Scientist: The target is a Trm112 family protein from a Planctomycetales bacterium: MDDQWLATLRCPVSGQNLRRMTGDEHRALNEQIVAGTVFTRVGTRVQQPIDDGLCTLDGNWLYPIVAAIPQLVAAEAIELTARQSASPPVPDNSMKEVRER

The starting minibinder is: SFEEMLEIHFHNVRIYEDMLSKLLAEAAAGDDSEETRRQIAALIKQIKRIISYIEKVIKERLAAQ

Structure prediction before any mutation:
């Protein structure tokens, strides 16, 4: 099954188009799932690492892919909120390093 | 809005149904791999889940009126 049909699906929470998460996003998300800090839109804790997923372009919502089928129910959307992107205060000298956290 | 959320779920269901029809036609034509069977089952399950969710949220909205 090719990926062309996935481009026609839309996020049921925001209406945005969806894209596959990158390998870096995948690793970061699964580390946070193992740490127990990832929740769905309705507050259910995500307990198992995921194999693949689609996310919104703004990076706020993620949907797992199971057997090549995205799981697009609004209540099951995984929240990728600012708490995962929050940074400690740093000097204002633009450091564009993801790993410094 | 509530109406936009429902519309998007129905939009996605139509896309899933089109994909399911394609996979069923491939299986009927003899392209019936284990992967194809898994995807058919996953599509059917996902369509049912979305329909159940739509029914649930419509019911809840009507009860709140």
């Amino acid at each position: 099954m090719d990926d062309q049909w996935l481009a026609t699906l839309r996020c049921p929470v925001s209406g945005q188009n969806l894209r596959r998460m990158t390998g870096d996003e995948h690793r970061a998300l699964n580390e946070q799932i193992v740490a127990g800090t990832v929740f769905t839109r309705v507050g259910t804790r995500v307990q198992q690492p995921i194999d693949d997923g689609l996310c919104t372009l703004d990076g706020n919502w993620l949907y797992p892919i199971v057997a090549a089928i995205p799981q697009l129910v609004a209540a099951e959307a995984i929240e990728l909120t600012a708490r995962q992107s929050a940074s400690p205060p740093v000097p204002d000298n633009s450091m564009k390093e993801v790993r410094e956290r | 809005s509530f109406e936009e959320m429902l519309e998007i779920h129905f939009h996605n269901v139509r896309i899933y149904e089109d994909m399911l029809s394609k996979l069923l036609a491939e299986a009927a034509a003899g392209d019936d791999s284990e992967e194809t069977r898994r995807q058919i089952a996953a599509l059917i399950k996902q369509i049912k889940r979305i329909i159940s969710y739509i029914e649930k949220v419509i019911k809840e909205r009507l009860a709140a009126q």

Colleague: Every structure and binding effect here is computed, not measured.

Scientist: What does p.Tyr53Ala do? The binder's second-helix tyrosine rests against target Val73, Ala74 and Ala75.

Colleague: It is predicted to be damaging relative to the start. Alanine makes no stable contact, and binder His9 loses its hydrogen bond to the target's Ala74 backbone. The ring probably helps seat the binder.

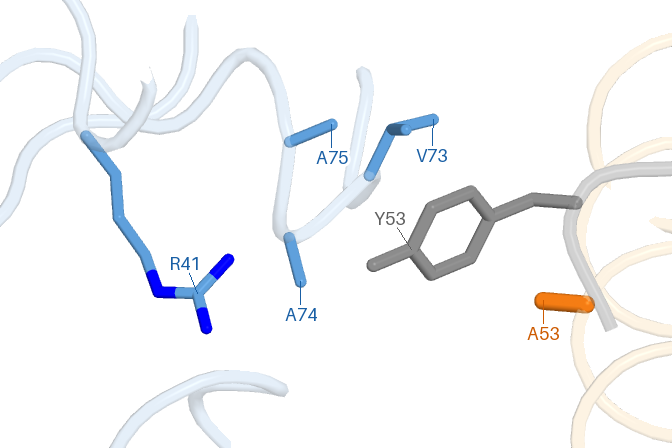
p.Tyr53Ala near target Val73, Ala74 and Ala75, with the old side chain gray, the new orange and target residues blue. Each close-up shows one of several predicted models, with close polar atoms joined by dashes; the discussion ignores those that don't recur across predictions.

Scientist: And p.His9Phe + p.Met19Phe + p.Tyr53Phe? Besides that bond, first-helix His9 touches target Pro12, while Met19 meets target Met1 and Trp5.

Colleague: This candidate is predicted to be severely damaging. Phe19 keeps both partners, but Phe9 retains only target Pro12, and Phe53 only Ala74. Phenylalanine's inability to replace histidine's hydrogen bond may contribute.

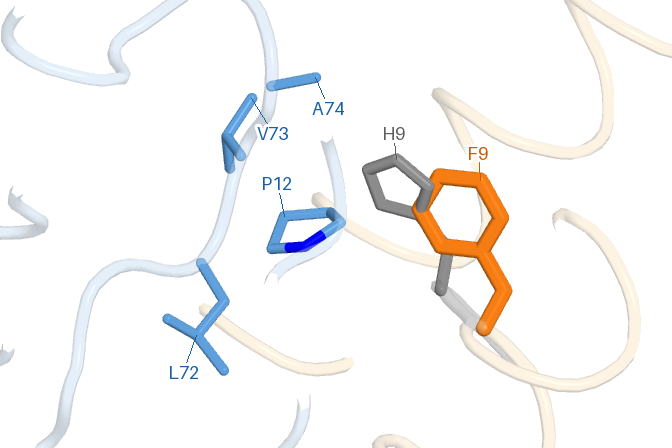
p.His9Phe beside target Pro12 and Ala74.

Scientist: What about p.Glu4Arg, at a first-helix position with no stable target contact?

Colleague: That is predicted to be advantageous, and it becomes the running best, carrying Arg4 forward. The arginine lies near the target's likewise positive Arg10, so the contacts don't explain the gain.

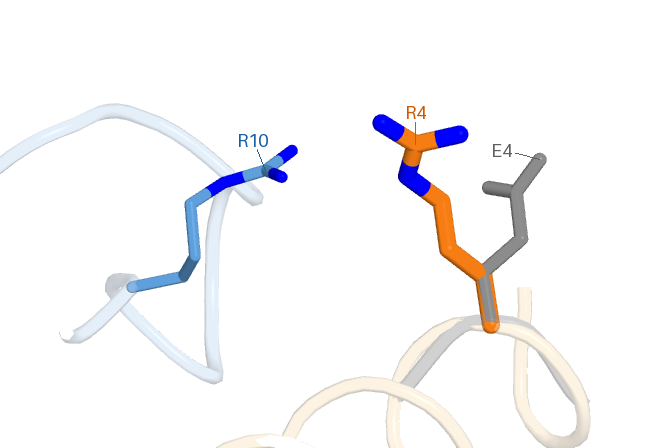
p.Glu4Arg beside target Arg10.

Scientist: Next is p.Asn12His + p.Tyr16Phe + p.Arg49Leu. Asn12 and Tyr16 hydrogen-bond to the target backbone at Arg10 and Pro70 respectively; second-helix Arg49 bonds to target Gln71 and forms a salt bridge with Glu76.

Colleague: The combination is predicted to be damaging. His12 preserves its backbone bond, but Phe16 lacks the bonding hydroxyl, and Leu49 merely grazes target Val73. Hydrophobic contact seems a poor replacement for those polar links.

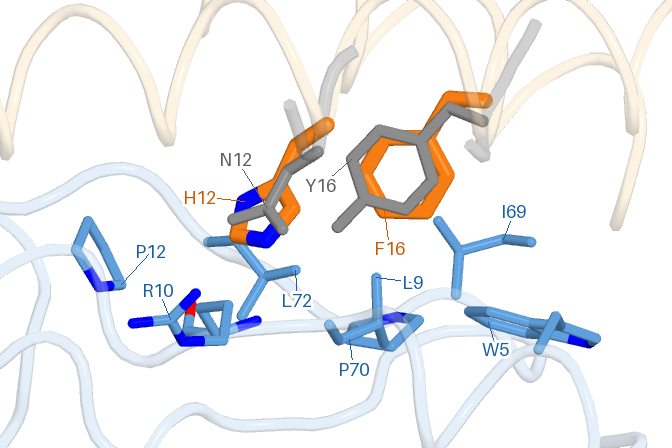
p.Asn12His + p.Tyr16Phe among target Leu9, Arg10, Pro70 and Leu72.

Scientist: How about p.His9Phe + p.Tyr16Glu + p.Arg49Lys? All three originals form hydrogen bonds, and Tyr16 also nestles against target Trp5, Leu9 and Ile69.

Colleague: It is predicted to be severely damaging. No reliable binding arrangement emerges, so the new contacts are unknown. Placing glutamate's charge against that hydrophobic patch is one plausible cause.

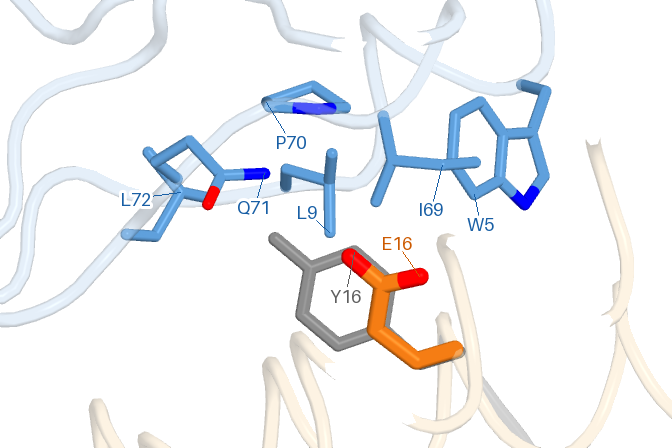
p.Tyr16Glu overlaid on the earlier pose, near target Trp5, Leu9 and Ile69.

Scientist: And p.Ile8Leu + p.His9Tyr + p.Ile15Val? Along the first helix, Ile8 touches target Arg10 and Pro12, His9 bonds to Ala74, and Ile15 covers target Trp5, Thr8 and Leu9.

Colleague: Together they are predicted to be strongly damaging. Leu8 keeps its partners and Tyr9 the backbone bond, but Val15 loses target Trp5, and binder Tyr53 loses target Ala74. The larger ring might crowd that site, though the contacts hardly explain so large a drop.

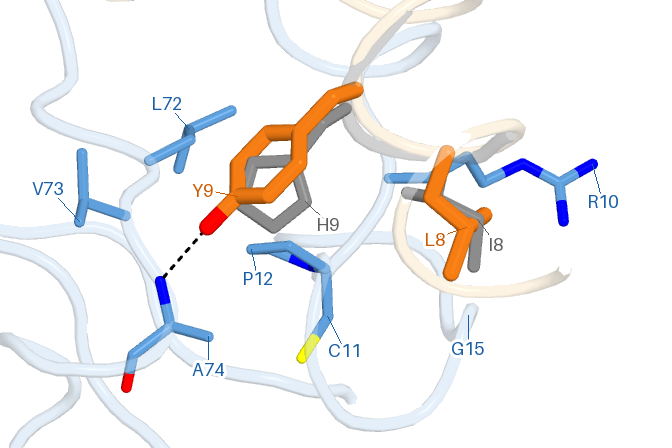
p.Ile8Leu + p.His9Tyr near target Arg10, Pro12 and Ala74.

Scientist: Consider p.Met5Tyr + p.Arg49Glu + p.Ile50Pro. Met5 touches target Ala74, Arg49 pairs with target Glu76, and Ile50 brushes target Leu72 and Val73.

Colleague: This is predicted to be severely damaging. Tyr5 only skims target Pro12, the salt bridge disappears, and Pro50 has no lasting contact. Proline may disrupt the second helix, and Glu49 may repel Glu76.

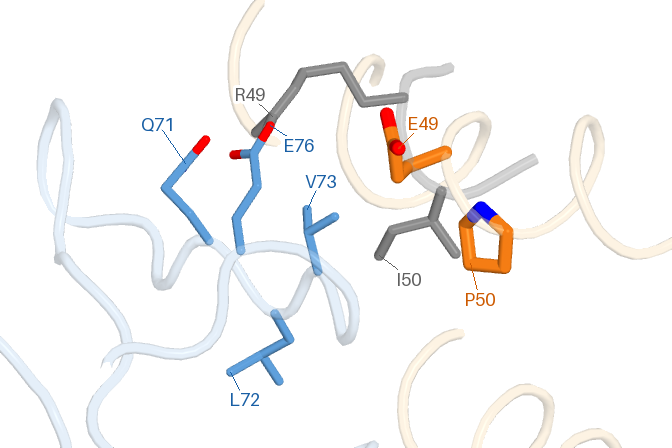
p.Arg49Glu + p.Ile50Pro near target Gln71, Val73 and Glu76.

Scientist: What of p.His11Lys? This first-helix histidine bonds to the target's Thr8 backbone and leans on Arg10.

Colleague: It is predicted to be tolerated, with essentially no change, and the running best keeps His11. Lysine holds neither contact, suggesting that both are dispensable.

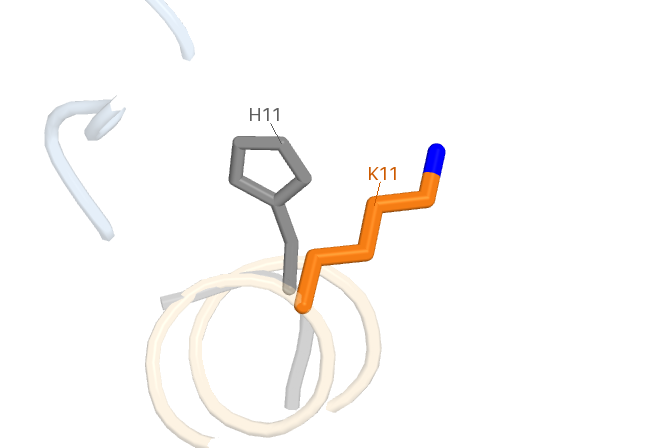
p.His11Lys, with the old binder overlaid on the new pose.

Scientist: And p.Met5Leu alone, where methionine meets target Ala74?

Colleague: The substitution is predicted to be damaging. Leucine finds no consistent partner, perhaps because its branched side chain lacks methionine's flexible reach.

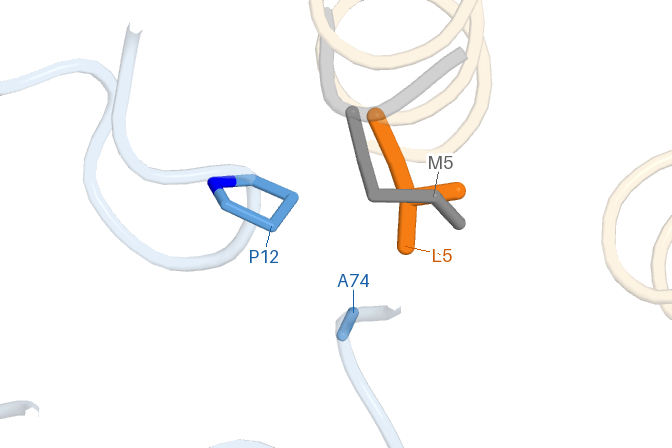
p.Met5Leu near target Pro12 and Ala74.

Scientist: How does p.Leu43Asp fare? That second-helix leucine sits against target Ile69.

Colleague: It is predicted to be severely damaging, and the binder cannot be placed with confidence. Burying a charge beside isoleucine is probably costly, and aspartate may also weaken the helix.

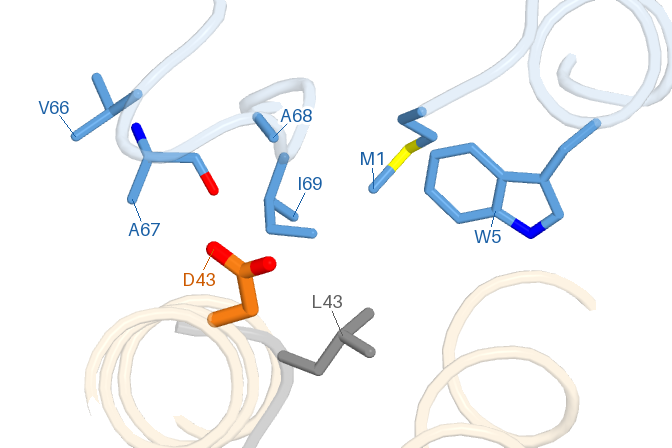
p.Leu43Asp overlaid on the earlier pose, near target Trp5 and Ile69.

Scientist: Take p.Arg4Asp + p.Met5Phe + p.Gln46Val. Arg4 lies near target Arg10, Met5 against Ala74, and second-helix Gln46 against target Ile69 and Gln71.

Colleague: This candidate is predicted to be damaging. Asp4 and Phe5 make no stable contacts, Val46 keeps only Gln71, and binder His9 loses its hold on target Ala74. Any of these could contribute.

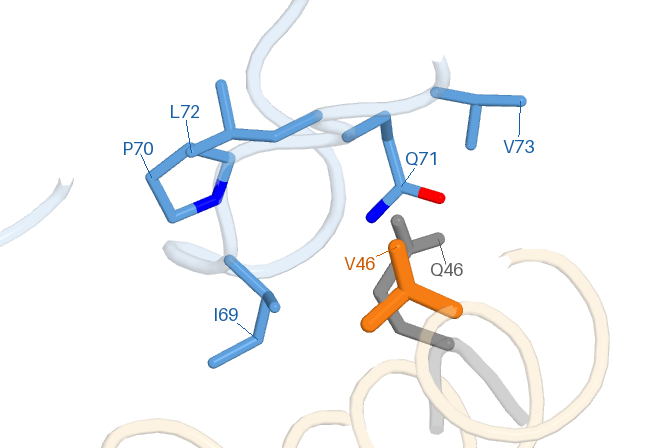
p.Gln46Val near target Ile69 and Gln71.

Scientist: What about p.His9Met by itself, at the contact with target Pro12 and Ala74?

Colleague: It is predicted to be damaging. Methionine just brushes Pro12 and loses the backbone bond. Considering phenylalanine and tyrosine too, the site seems to suit a compact ring that can hydrogen-bond.

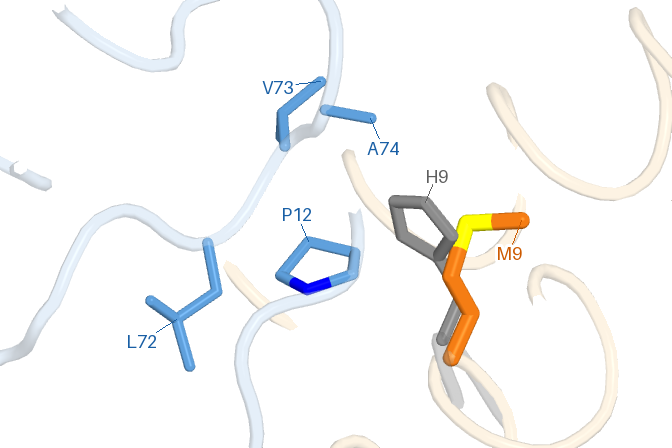
p.His9Met beside target Pro12 and Ala74.

Scientist: And p.Arg4Glu + p.Gln39Glu + p.Lys59Arg? Arg4 neighbors target Arg10; on the second helix, Gln39 touches target Met1 and Ala68, while Lys59 has no stable target partner.

Colleague: The set is predicted to be damaging. Glu39 makes only glancing contacts, and neither Glu4 nor Arg59 engages the target. Undoing the earlier gain at position 4 likely accounts for some of it.

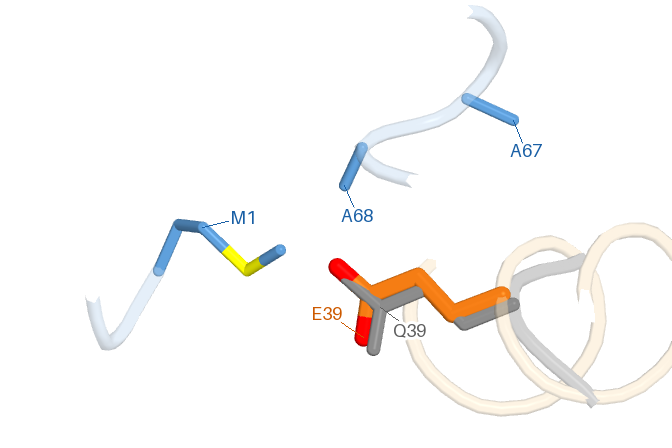
p.Gln39Glu near target Met1, Ala67 and Ala68.

Scientist: Next comes p.Arg4Leu + p.Met5Gln + p.Arg38Gly. The originals sit by target Arg10, Ala74 and Ala67, respectively.

Colleague: These are predicted to be damaging together. Leu4 grazes target Ser14, Gln5 still reaches Ala74, and Gly38 loses Ala67. Giving up Arg4 may matter, as may glycine's tendency to loosen helices.

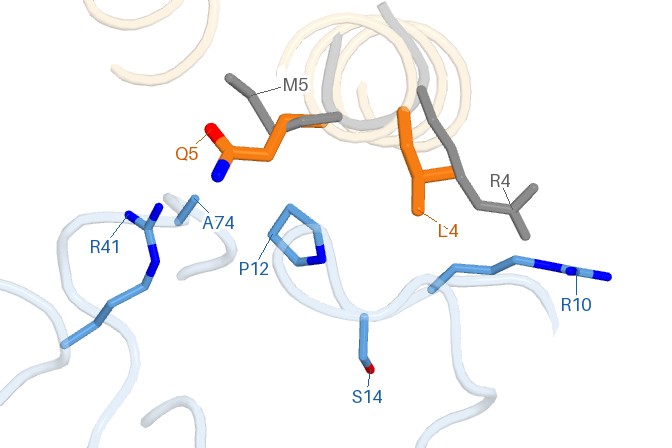
p.Arg4Leu + p.Met5Gln near target Arg10, Ser14 and Ala74.

Scientist: What happens with p.Arg38Met + p.Gln39Arg + p.Arg49Gly? Arg38 touches target Ala67, Gln39 meets target Met1 and Ala68, and Arg49 links to target Gln71 and Glu76.

Colleague: That is predicted to be damaging. Arg39 keeps both partners, but Met38 scarcely reaches Ala67, Gly49 forms neither polar link, and binder His9 loses target Ala74. Removing Arg49 is a plausible cause, though it isn't isolated.

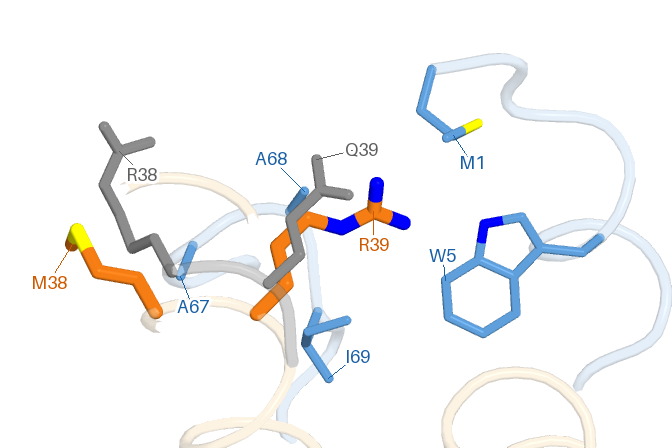
p.Arg38Met + p.Gln39Arg near target Met1, Ala67 and Ala68.

Scientist: And p.Ile15Thr + p.Lys22His + p.Gln39Thr? Ile15 covers target Trp5, Thr8 and Leu9, first-helix Lys22 has no stable contact, and Gln39 meets target Met1 and Ala68.

Colleague: This candidate is predicted to be advantageous and becomes the running best. Thr15 keeps Thr8 and Leu9, while Thr39 only brushes target Ile69. Target Trp5 now rests against binder His22 and Asp18 instead of positions 15 and 16. Binder Tyr16 gains target Leu72, and binder Gln46 hydrogen-bonds to Gln71. Repacking around the tryptophan may help, but no single substitution can take the credit.

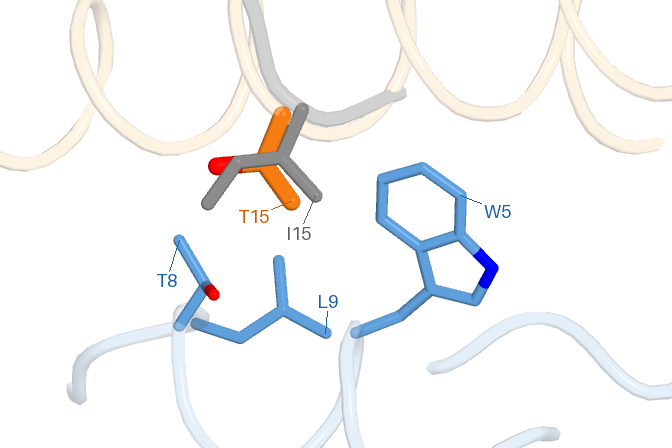
p.Ile15Thr beside target Trp5, Thr8 and Leu9.

Scientist: Which design is best overall?

Colleague: The one carrying p.Glu4Arg + p.Ile15Thr + p.Lys22His + p.Gln39Thr: SFERMLEIHFHNVRTYEDMLSHLLAEAAAGDDSEETRRTIAALIKQIKRIISYIEKVIKERLAAQ

It is predicted to be far better than the start. In its confidently modelled interface, Arg4 hydrogen-bonds to the target's Ser14 backbone, a possible reason for its benefit.

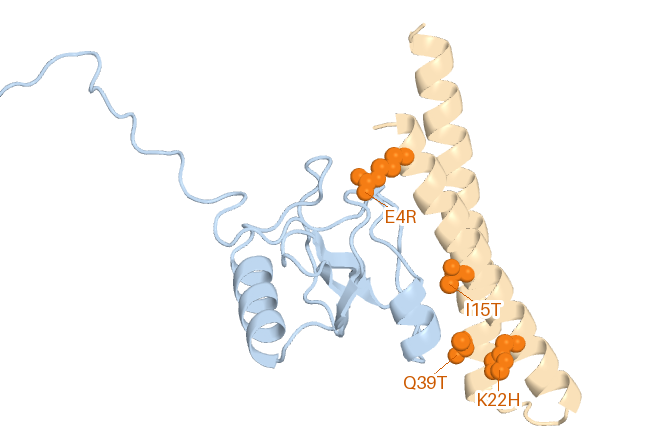
The final complex, target pale blue and binder pale orange, with side chains that differ from the start as orange spheres.

Scientist: So what does this target want from a binder?

Colleague: The predictions favor hydrogen bonds to its loop backbones, surrounded by hydrophobic packing. On the binder's first helix, that means His9, Asn12 and Tyr16 bonding to target Ala74, Arg10 and Pro70, with arginine at 4 and flexible methionine at 5. Position 11 accepts lysine, and Thr15, His22 and Thr39 are favored as a group.

On the second helix, they favor hydrophobic Leu43 against target Ile69 and aromatic Tyr53 across target Val73 to Ala75. Arg49 opposite target Glu76 also looks useful, although its evidence, like that for Asn12 and Tyr16, comes only from combined substitutions. They disfavor acid at 43, alanine at 53 and replacing His9, and less certainly acid at 16 or proline and glycine within the second helix.